The surface that this nanobody covers on its target, an ABM domain-containing protein from Exophiala, has two parts. One is helical and mostly polar, with acidic and basic side chains close together. The other is a loop running into a strand, where proline, leucine, tyrosine and valine offer nonpolar surface among basic residues.

Target sequence: MPIPVLVTVYPESDKVSRVEELVKWVTEEVRKNEPAVSDYRSYEGRGDEPEHTVFMIFFHIENEEELHKRKSLPHHQHIAKVTDEEQLMRRPLKYVVLNGLTQWSR

Starting nanobody sequence: QVQLQESGGGTVQPGGSLKLSCSAAPELIYIIGVMGWFRQAPGQEREFVAGIFLLGGRTYYADSVKGRFTISRDNAMNAVYLQMNSVKAEDTAVYYCAANMIADEEALKKGRRYWGQGTQVTVSS

The two are predicted to dock like this:
């Protein structure tokens, strides 16, 4: 059963545009290089304050072993390095593995 | 906010053993590449003790603890352990858990790291 995952990204207030570029870049890398990932989508979330912008990324992944392996992949290591070097984040990424509760669509 | 939490510190006799634990918040286990331990004695700089890659489990150690300390991991428990054997007086220090997202030995030793609060280990007769 594919596992639904939510990742929340917390850019520094003056780094939002730069982090948006990286979210777009990594989205394409995941499409090309992570066949275990499906139903991938990302959103910019605006908080109560303009400086509290987040990005939210939802996807499904085949199993938890594949989720653990992602961090060693070149594009994820690249993001880790750039994030550190450019001091892009106000707090670490938040990874939440989800359990399905309810869903419907029109 | 506390992202890494150490436990297991205490007093131990020279030649004895002690096991330290470090738990990572659940959201961190999918992004952390390396974890490990540092220590700081009074009046000294914080020094590297041991590290482990969370994928694959390769370990590395400071020369001063090789053969006496063993680092291990339990990914299911979001935990890393430091087994301290044959302890010496010079092992007395506050022990800190550390982590880095970059899966690289030098990133743990020298990079920008997440830190725990520390746990005291005292070696005394």

Residues are numbered sequentially along each chain, not by an antibody convention. The helical part of the site lies between target Glu64 and Asp84, and the loop and strand between Arg90 and Val97. All structures and binding outcomes here are computational predictions, and none comes from an assay.

Each trial changes the binder in its recognition loops (CDR1, CDR2 or CDR3) and compares the result with the reference, the best design so far. The first reference is the starting nanobody, which the modelling cannot place reliably on the target.

## Trial 1: position 27

Changing Glu27 to Leu in CDR1 gives a design that underperforms the reference in silico. A negative charge gives way to a branched hydrocarbon, but neither design has a dependable placement, so contacts cannot explain the result.

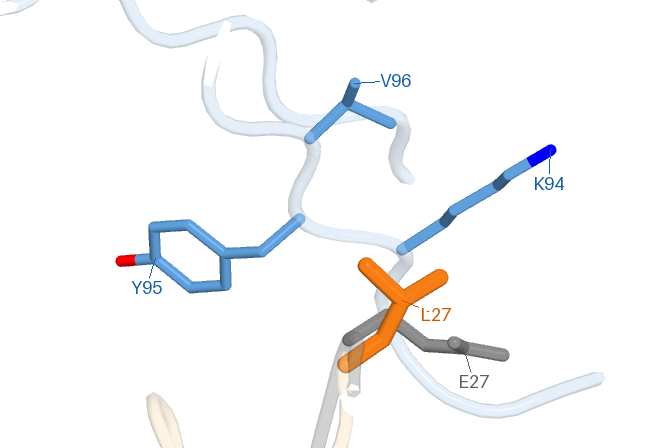
Binder Glu27 to Leu, with the old side chain in gray, the new one in orange, and target Lys94, Tyr95 and Val96 in blue. Dashes in these pictures mark polar contacts in a single prediction; the text goes by what most predictions agree on, which may be fewer bonds.

## Trial 2: position 30

With Tyr30 to Phe, also in CDR1, the binder underperforms in silico. The change keeps the aromatic ring and removes its hydroxyl. That group may be useful, though the complex is too uncertain to identify a partner for it.

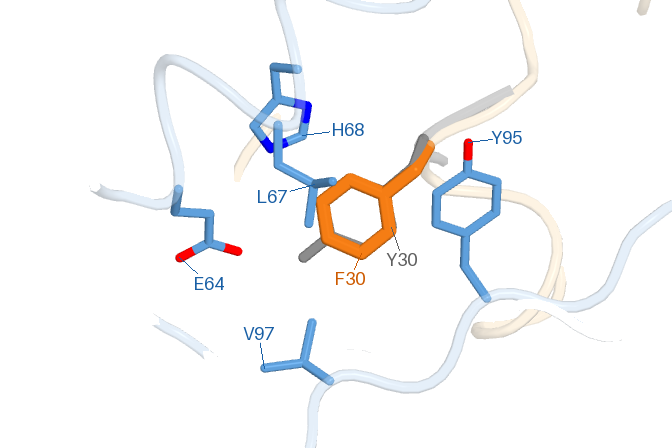
Binder Tyr30 to Phe, with target Glu64, Leu67, His68, Tyr95 and Val97.

## Trial 3: positions 29 and 102

Ile29 to Val in CDR1 and Ile102 to Leu in CDR3 together underperform in silico. Both preserve nonpolar character, one shortening a side chain and the other moving its branch point. No reliable interface emerges, and their effects cannot be separated.

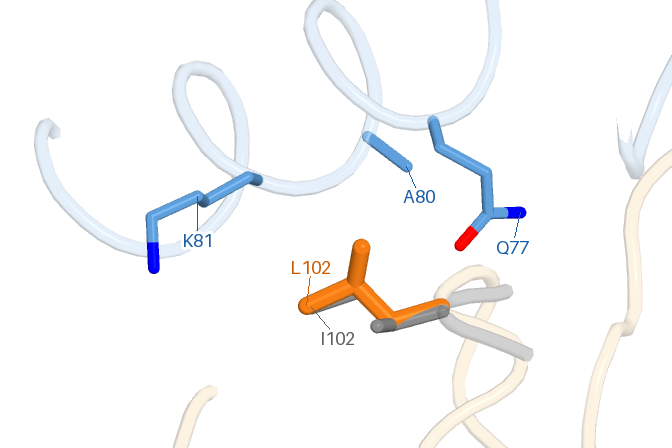
Binder Ile102 to Leu, with target Gln77, Ala80 and Lys81.

## Trial 4: position 27

Glu27 to Ile underperforms the reference in silico. Since leucine fares likewise, this CDR1 position may be poorly suited to an aliphatic side chain, although there are no trustworthy contacts to check that against.

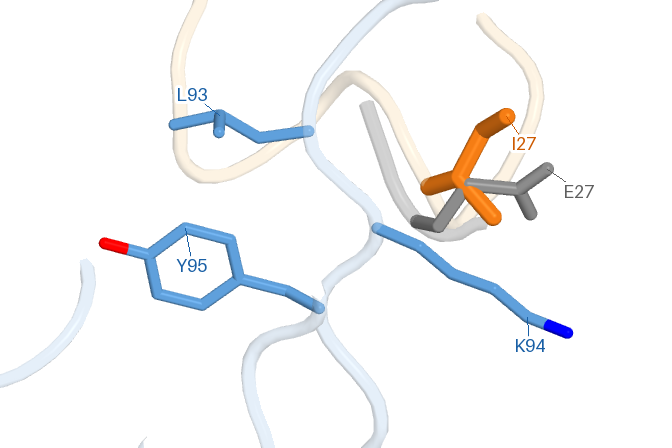
Binder Glu27 to Ile, with target Leu93, Lys94 and Tyr95.

## Trial 5: positions 29 and 114

This trial pairs Ile29 to Asp in CDR1 with Tyr114 to Trp in CDR3, and it underperforms in silico. One change introduces a charge and the other enlarges a ring. Either could be responsible, and the binder's placement remains unresolved.

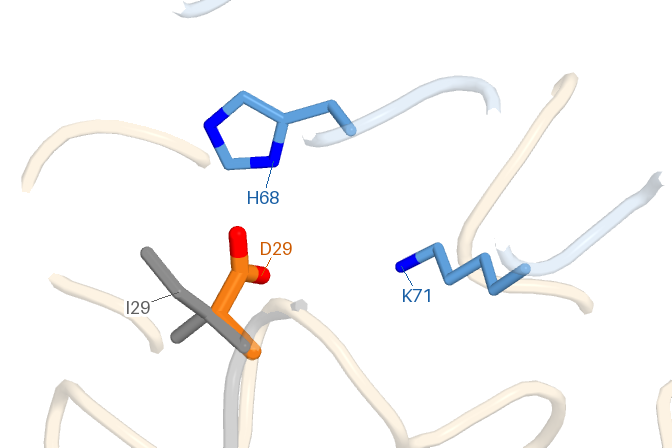
Binder Ile29 to Asp, with target His68 and Lys71.

## Trial 6: position 30

The Tyr30 to His variant underperforms in silico. Histidine gives CDR1 a smaller, more polar ring, but without a credible model of the complex, the loss cannot be traced to a contact.

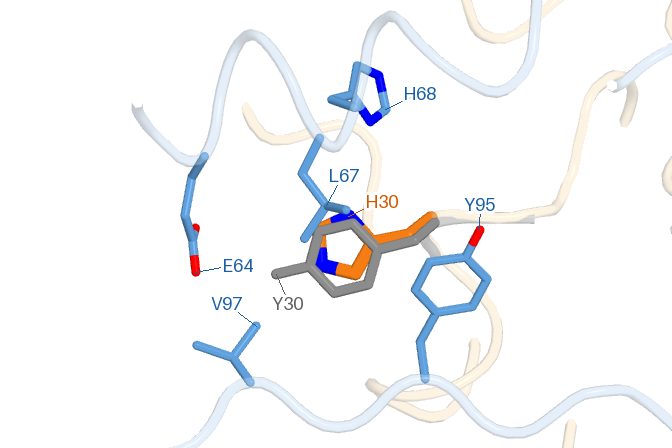
Binder Tyr30 to His, with target Glu64, Leu67, His68, Tyr95 and Val97.

## Trial 7: positions 30 and 31

Combining Tyr30 to Phe with Ile31 to Val produces a design that underperforms in silico. Both changes trim CDR1 side chains, and the binding geometry stays uncertain. Because Phe30 is already unfavorable alone, the trial says little about Val31.

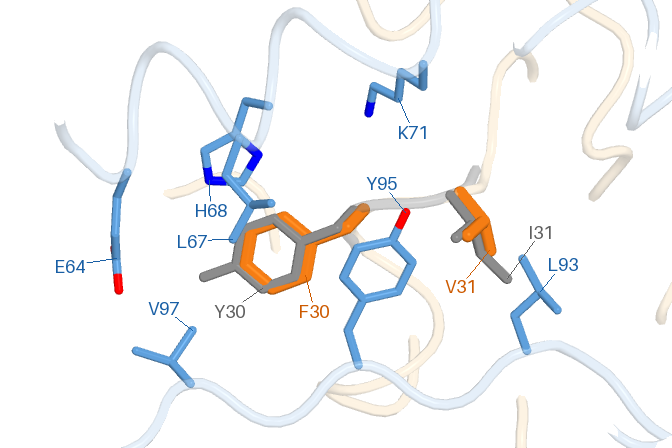
Binder Tyr30 to Phe and Ile31 to Val, with target residues including Glu64, His68, Leu93 and Tyr95.

## Trial 8: position 32

When Ile32 changes to Gln, the design underperforms in silico. A flexible amide replaces a branched nonpolar group in CDR1, with no reliable structure to show why that matters. The starting nanobody remains the reference.

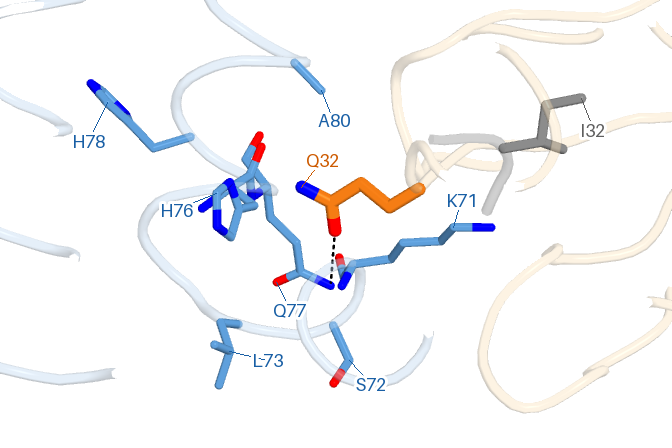
Binder Ile32 to Gln, with target residues including Lys71, Ser72 and Gln77.

## Trial 9: position 55

Changing Leu55 to Asn in CDR2 gives a design that outperforms the reference in silico. The binder now has a credible placement, in which Asn55 rests against target Ser72 and forms a hydrogen bond with it.

Asparagine is close to leucine in size, but its amide can both donate and accept hydrogen bonds. That plausibly suits this polar helical patch and helps define the binder's orientation. Asn55 is carried forward.

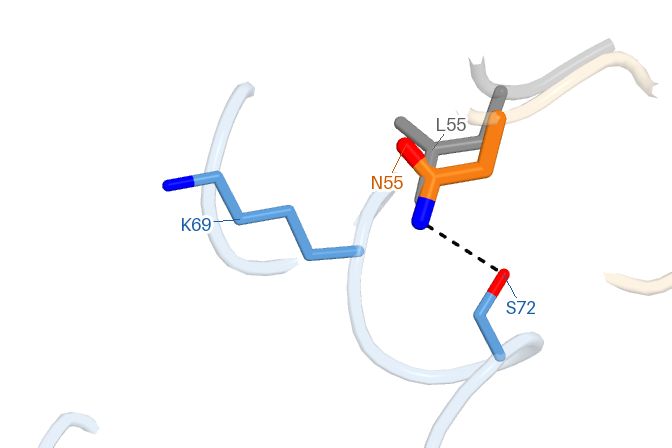
Binder Leu55 to Asn, with target Lys69 and Ser72.

## Trial 10: position 30

Tyr30 to Arg underperforms the new reference in silico by a wide margin. In that reference, binder Tyr30 spans both parts of the site, lying against target Glu64, Leu67 and His68 on the helical side and Tyr95 and Val97 on the strand. It also hydrogen-bonds to target Glu64.

With arginine, the binder can no longer be placed reliably. Although a positive charge might seem a good partner for the glutamate, a flexible charged chain probably cannot replace the ring's broad packing. Tyr30 stays.

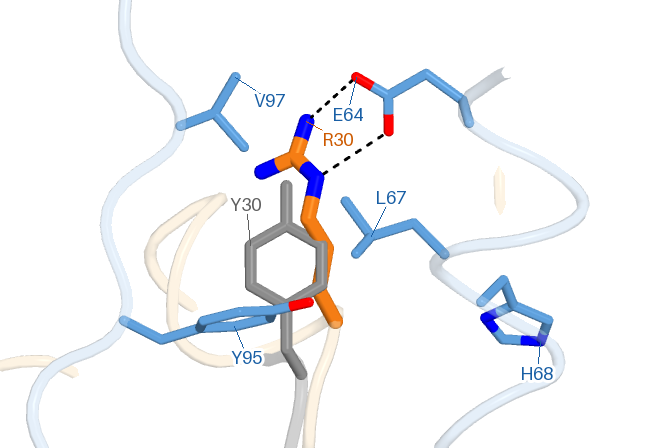
Binder Tyr30 to Arg, with target Glu64, Leu67, His68, Tyr95 and Val97.

## Trial 11: position 104

With Asp104 to Glu in CDR3, the binder outperforms the reference in silico. Asp104 has no consistent contact with the target, whereas Glu104 forms a salt bridge with target Lys81. The charge is the same, so the extra methylene probably supplies the necessary reach.

Elsewhere, binder Asn55 gains contact with target Lys71, while binder Arg112 loses its salt bridge to target Asp84. Glu104 joins Asn55 in the reference.

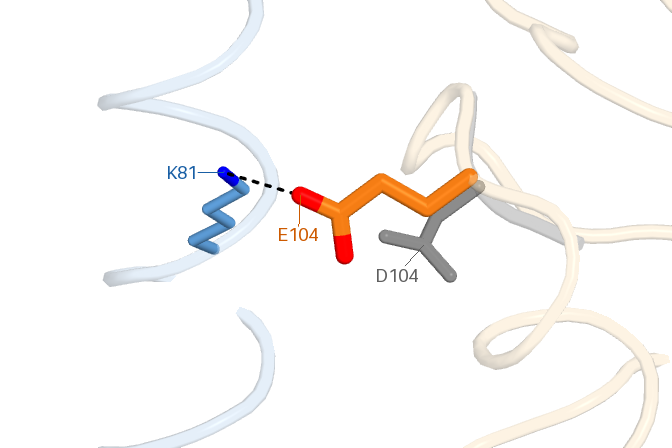
Binder Asp104 to Glu, with target Lys81.

## Trial 12: position 30

Tyr30 to His, now made alongside Asn55 and Glu104, greatly underperforms in silico. His30 still touches target Leu67, His68 and Tyr95, but the hydrogen bond to Glu64 disappears, as does packing against Glu64 and Val97. Binder Leu28 also loses its packing against target Pro92. The smaller ring appears too short to span this patch, and the change is dropped.

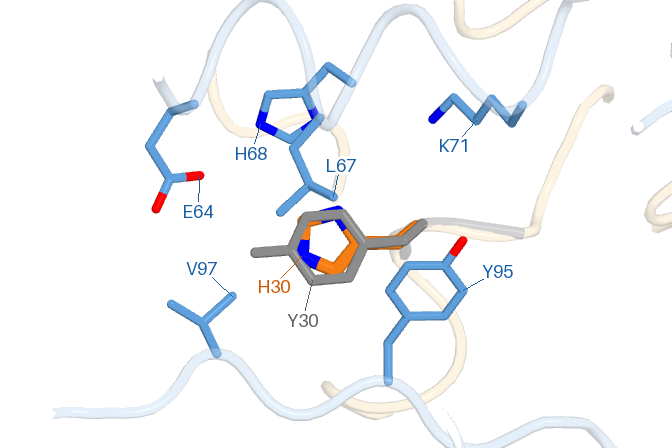
Binder Tyr30 to His, with target Glu64, Leu67, His68, Lys71, Tyr95 and Val97.

## Trial 13: positions 30 and 32

Together, Tyr30 to Gln and Ile32 to Asp underperform severely in silico. The complex loses its defined arrangement. Binder Ile32 only grazes target Lys71 in the reference, so removal of the extensively packed tyrosine is a plausible cause. A new charge in CDR1 could also be costly, however, and the trial isolates neither change. Both are discarded.

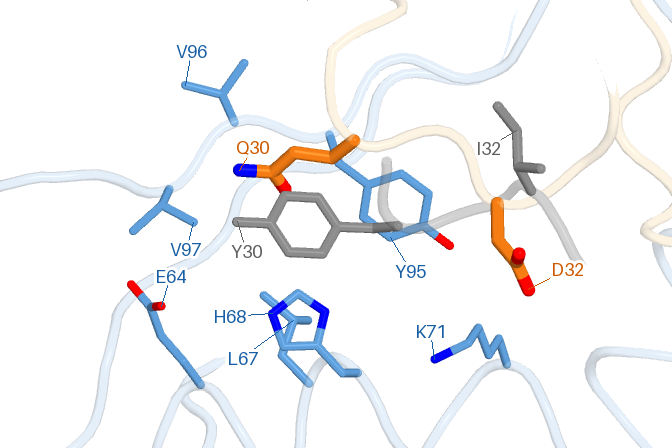
Binder Tyr30 to Gln and Ile32 to Asp, with target residues including Glu64, His68, Lys71 and Tyr95.

## Trial 14: position 103

Changing Ala103 to Pro in CDR3 makes the design underperform heavily in silico. Ala103 has a backbone hydrogen bond to target Gln77, while the proline variant has no dependable placement. Proline lacks a backbone amide hydrogen and restricts the chain's conformation, so it may break that bond or distort the loop. Alanine is retained.

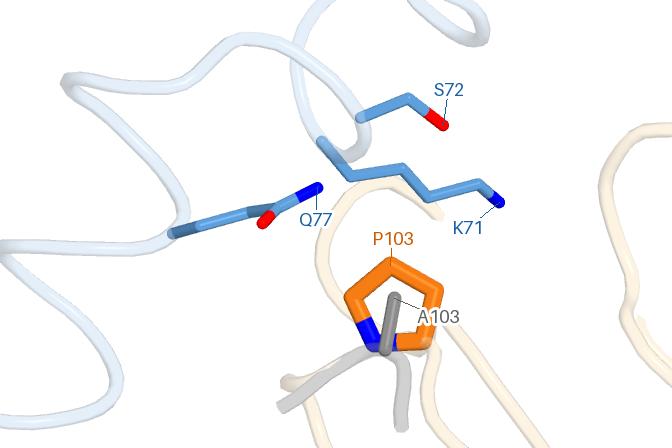
Binder Ala103 to Pro, with target Lys71, Ser72 and Gln77.

## Trial 15: position 102

The Ile102 to Arg variant underperforms the reference in silico. Ile102, in CDR3, sits against target Ala80 and Lys81. Arginine keeps those contacts, extends its packing to target Asp84, and forms salt bridges with Asp84 and Glu85.

Meanwhile, binder Glu104 loses its salt bridge to target Lys81. The new ion pairs may fail to repay that loss and the cost of desolvating and ordering a long charged chain. Ile102 stays.

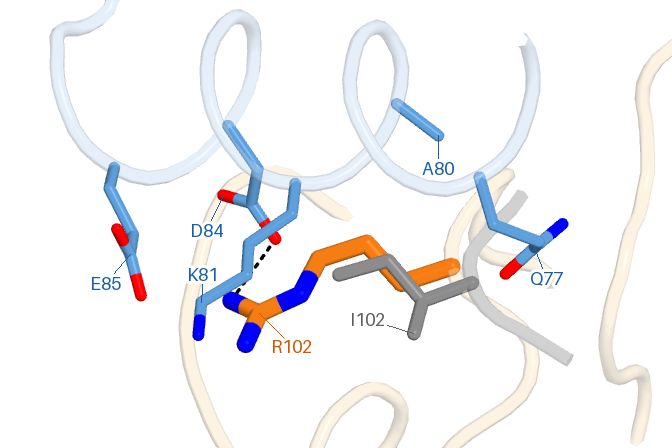
Binder Ile102 to Arg, with target Gln77, Ala80, Lys81, Asp84 and Glu85.

## Trial 16: positions 27 and 54

Glu27 to Asp in CDR1, paired with Leu54 to Phe in CDR2, underperforms in silico. Glu27 lies against target Lys94, whereas the shorter aspartate only brushes Leu93, Lys94 and Tyr95. Phe54 makes fuller contact with target Lys71 than leucine does.

Packing is lost elsewhere: binder Leu28 with target Pro92, binder Asn55 with target Lys71, and binder framework Met77 with target His68. The shorter acid, the bulkier ring or both may shift how the binder sits. Neither is kept.

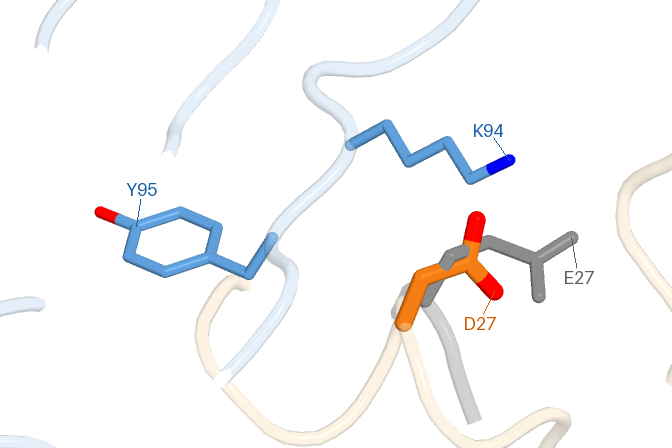
Binder Glu27 to Asp, with target Lys94 and Tyr95.

## Trial 17: position 101

When Met101 changes to Phe in CDR3, the design outperforms the reference in silico by a wide margin. Phe101 preserves methionine's backbone hydrogen bond to target Gln77 and adds packing against target Pro92. The salt bridge between binder Arg112 and target Asp84 also returns.

Aromatic faces pair well with proline rings, and the more rigid side chain may steady CDR3 between the target's loop and helical surface. Phe101 enters the reference.

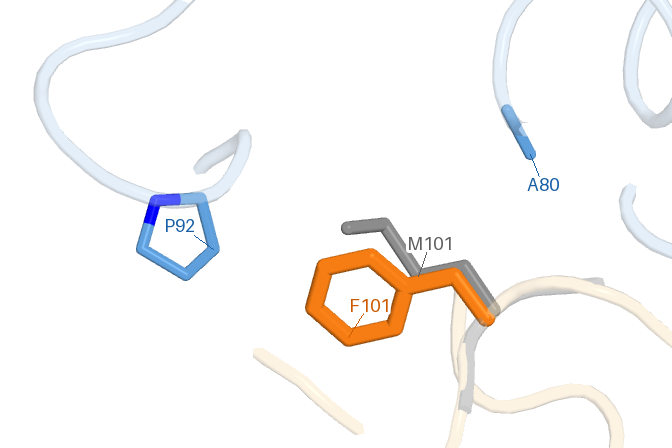
Binder Met101 to Phe, with target Ala80 and Pro92.

## Trial 18: positions 28 and 33

Leu28 to Tyr and Gly33 to Ala, both in CDR1, together outperform the reference in silico. Leu28 only skims target Pro92 and Leu93, while Tyr28 settles against Pro92. Position 33 remains marginal, with glycine grazing target Lys71 and alanine grazing Lys71 and Gln77. Binder Ile32 gains a backbone hydrogen bond to target Lys71, and binder Ala103 gains packing against target Gln77.

Another ring beside the proline may help, as may a less flexible backbone at position 33, but their contributions cannot be separated. Both are kept.

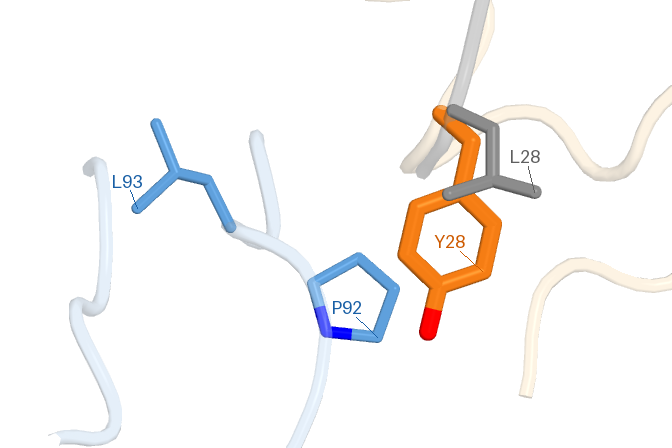
Binder Leu28 to Tyr, with target Pro92 and Leu93.

## The resulting design

The best design overall carries Leu28 to Tyr, Gly33 to Ala, Leu55 to Asn, Met101 to Phe and Asp104 to Glu. It far outperforms the starting nanobody in silico, and its interface is predicted with confidence.

Final sequence: QVQLQESGGGTVQPGGSLKLSCSAAPEYIYIIAVMGWFRQAPGQEREFVAGIFLNGGRTYYADSVKGRFTISRDNAMNAVYLQMNSVKAEDTAVYYCAANFIAEEEALKKGRRYWGQGTQVTVSS

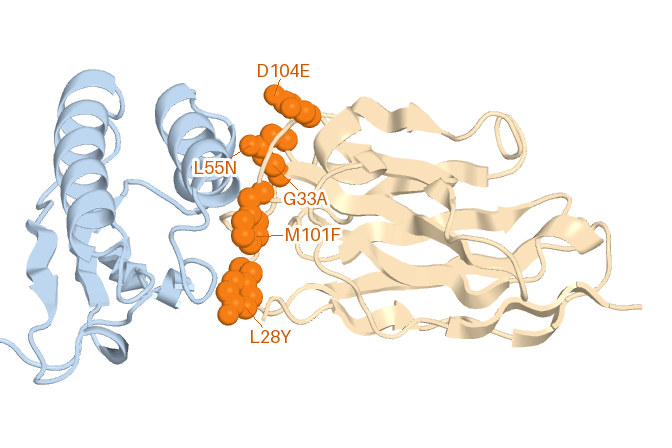
The whole final complex, with the target in pale blue, the binder in pale orange, and side chains that differ from the start as orange spheres.

## What this target wants from a binder

The predictions favor aromatic side chains over the target's nonpolar patches. Binder Tyr30 links helix and strand while hydrogen-bonding to target Glu64, and it is preferred to Phe, His and Arg. Target Pro92 is covered by binder Phe101, Tyr28, Tyr114 and framework Val2, with the clearest evidence for Phe101. Binder Ile31 adds nonpolar contact with target Leu93 and Tyr95.

On the helical surface, they favor polar groups of suitable reach: binder Asn55 at target Ser72 and the His68 backbone, Glu104 at target Lys81, and Arg112 at target Asp84. Nonpolar Ile102 lies against this surface, while the backbones of binder residues 101 and 103 engage target Gln77. At the strand, they favor keeping binder Glu27, which rests on target Lys94 and pairs backbone to backbone with Tyr95.

The predictions disfavor replacing Tyr30, putting Leu or Ile at position 27, and introducing proline at 103. They also disfavor arginine at 102, where new salt bridges come at the expense of an existing one.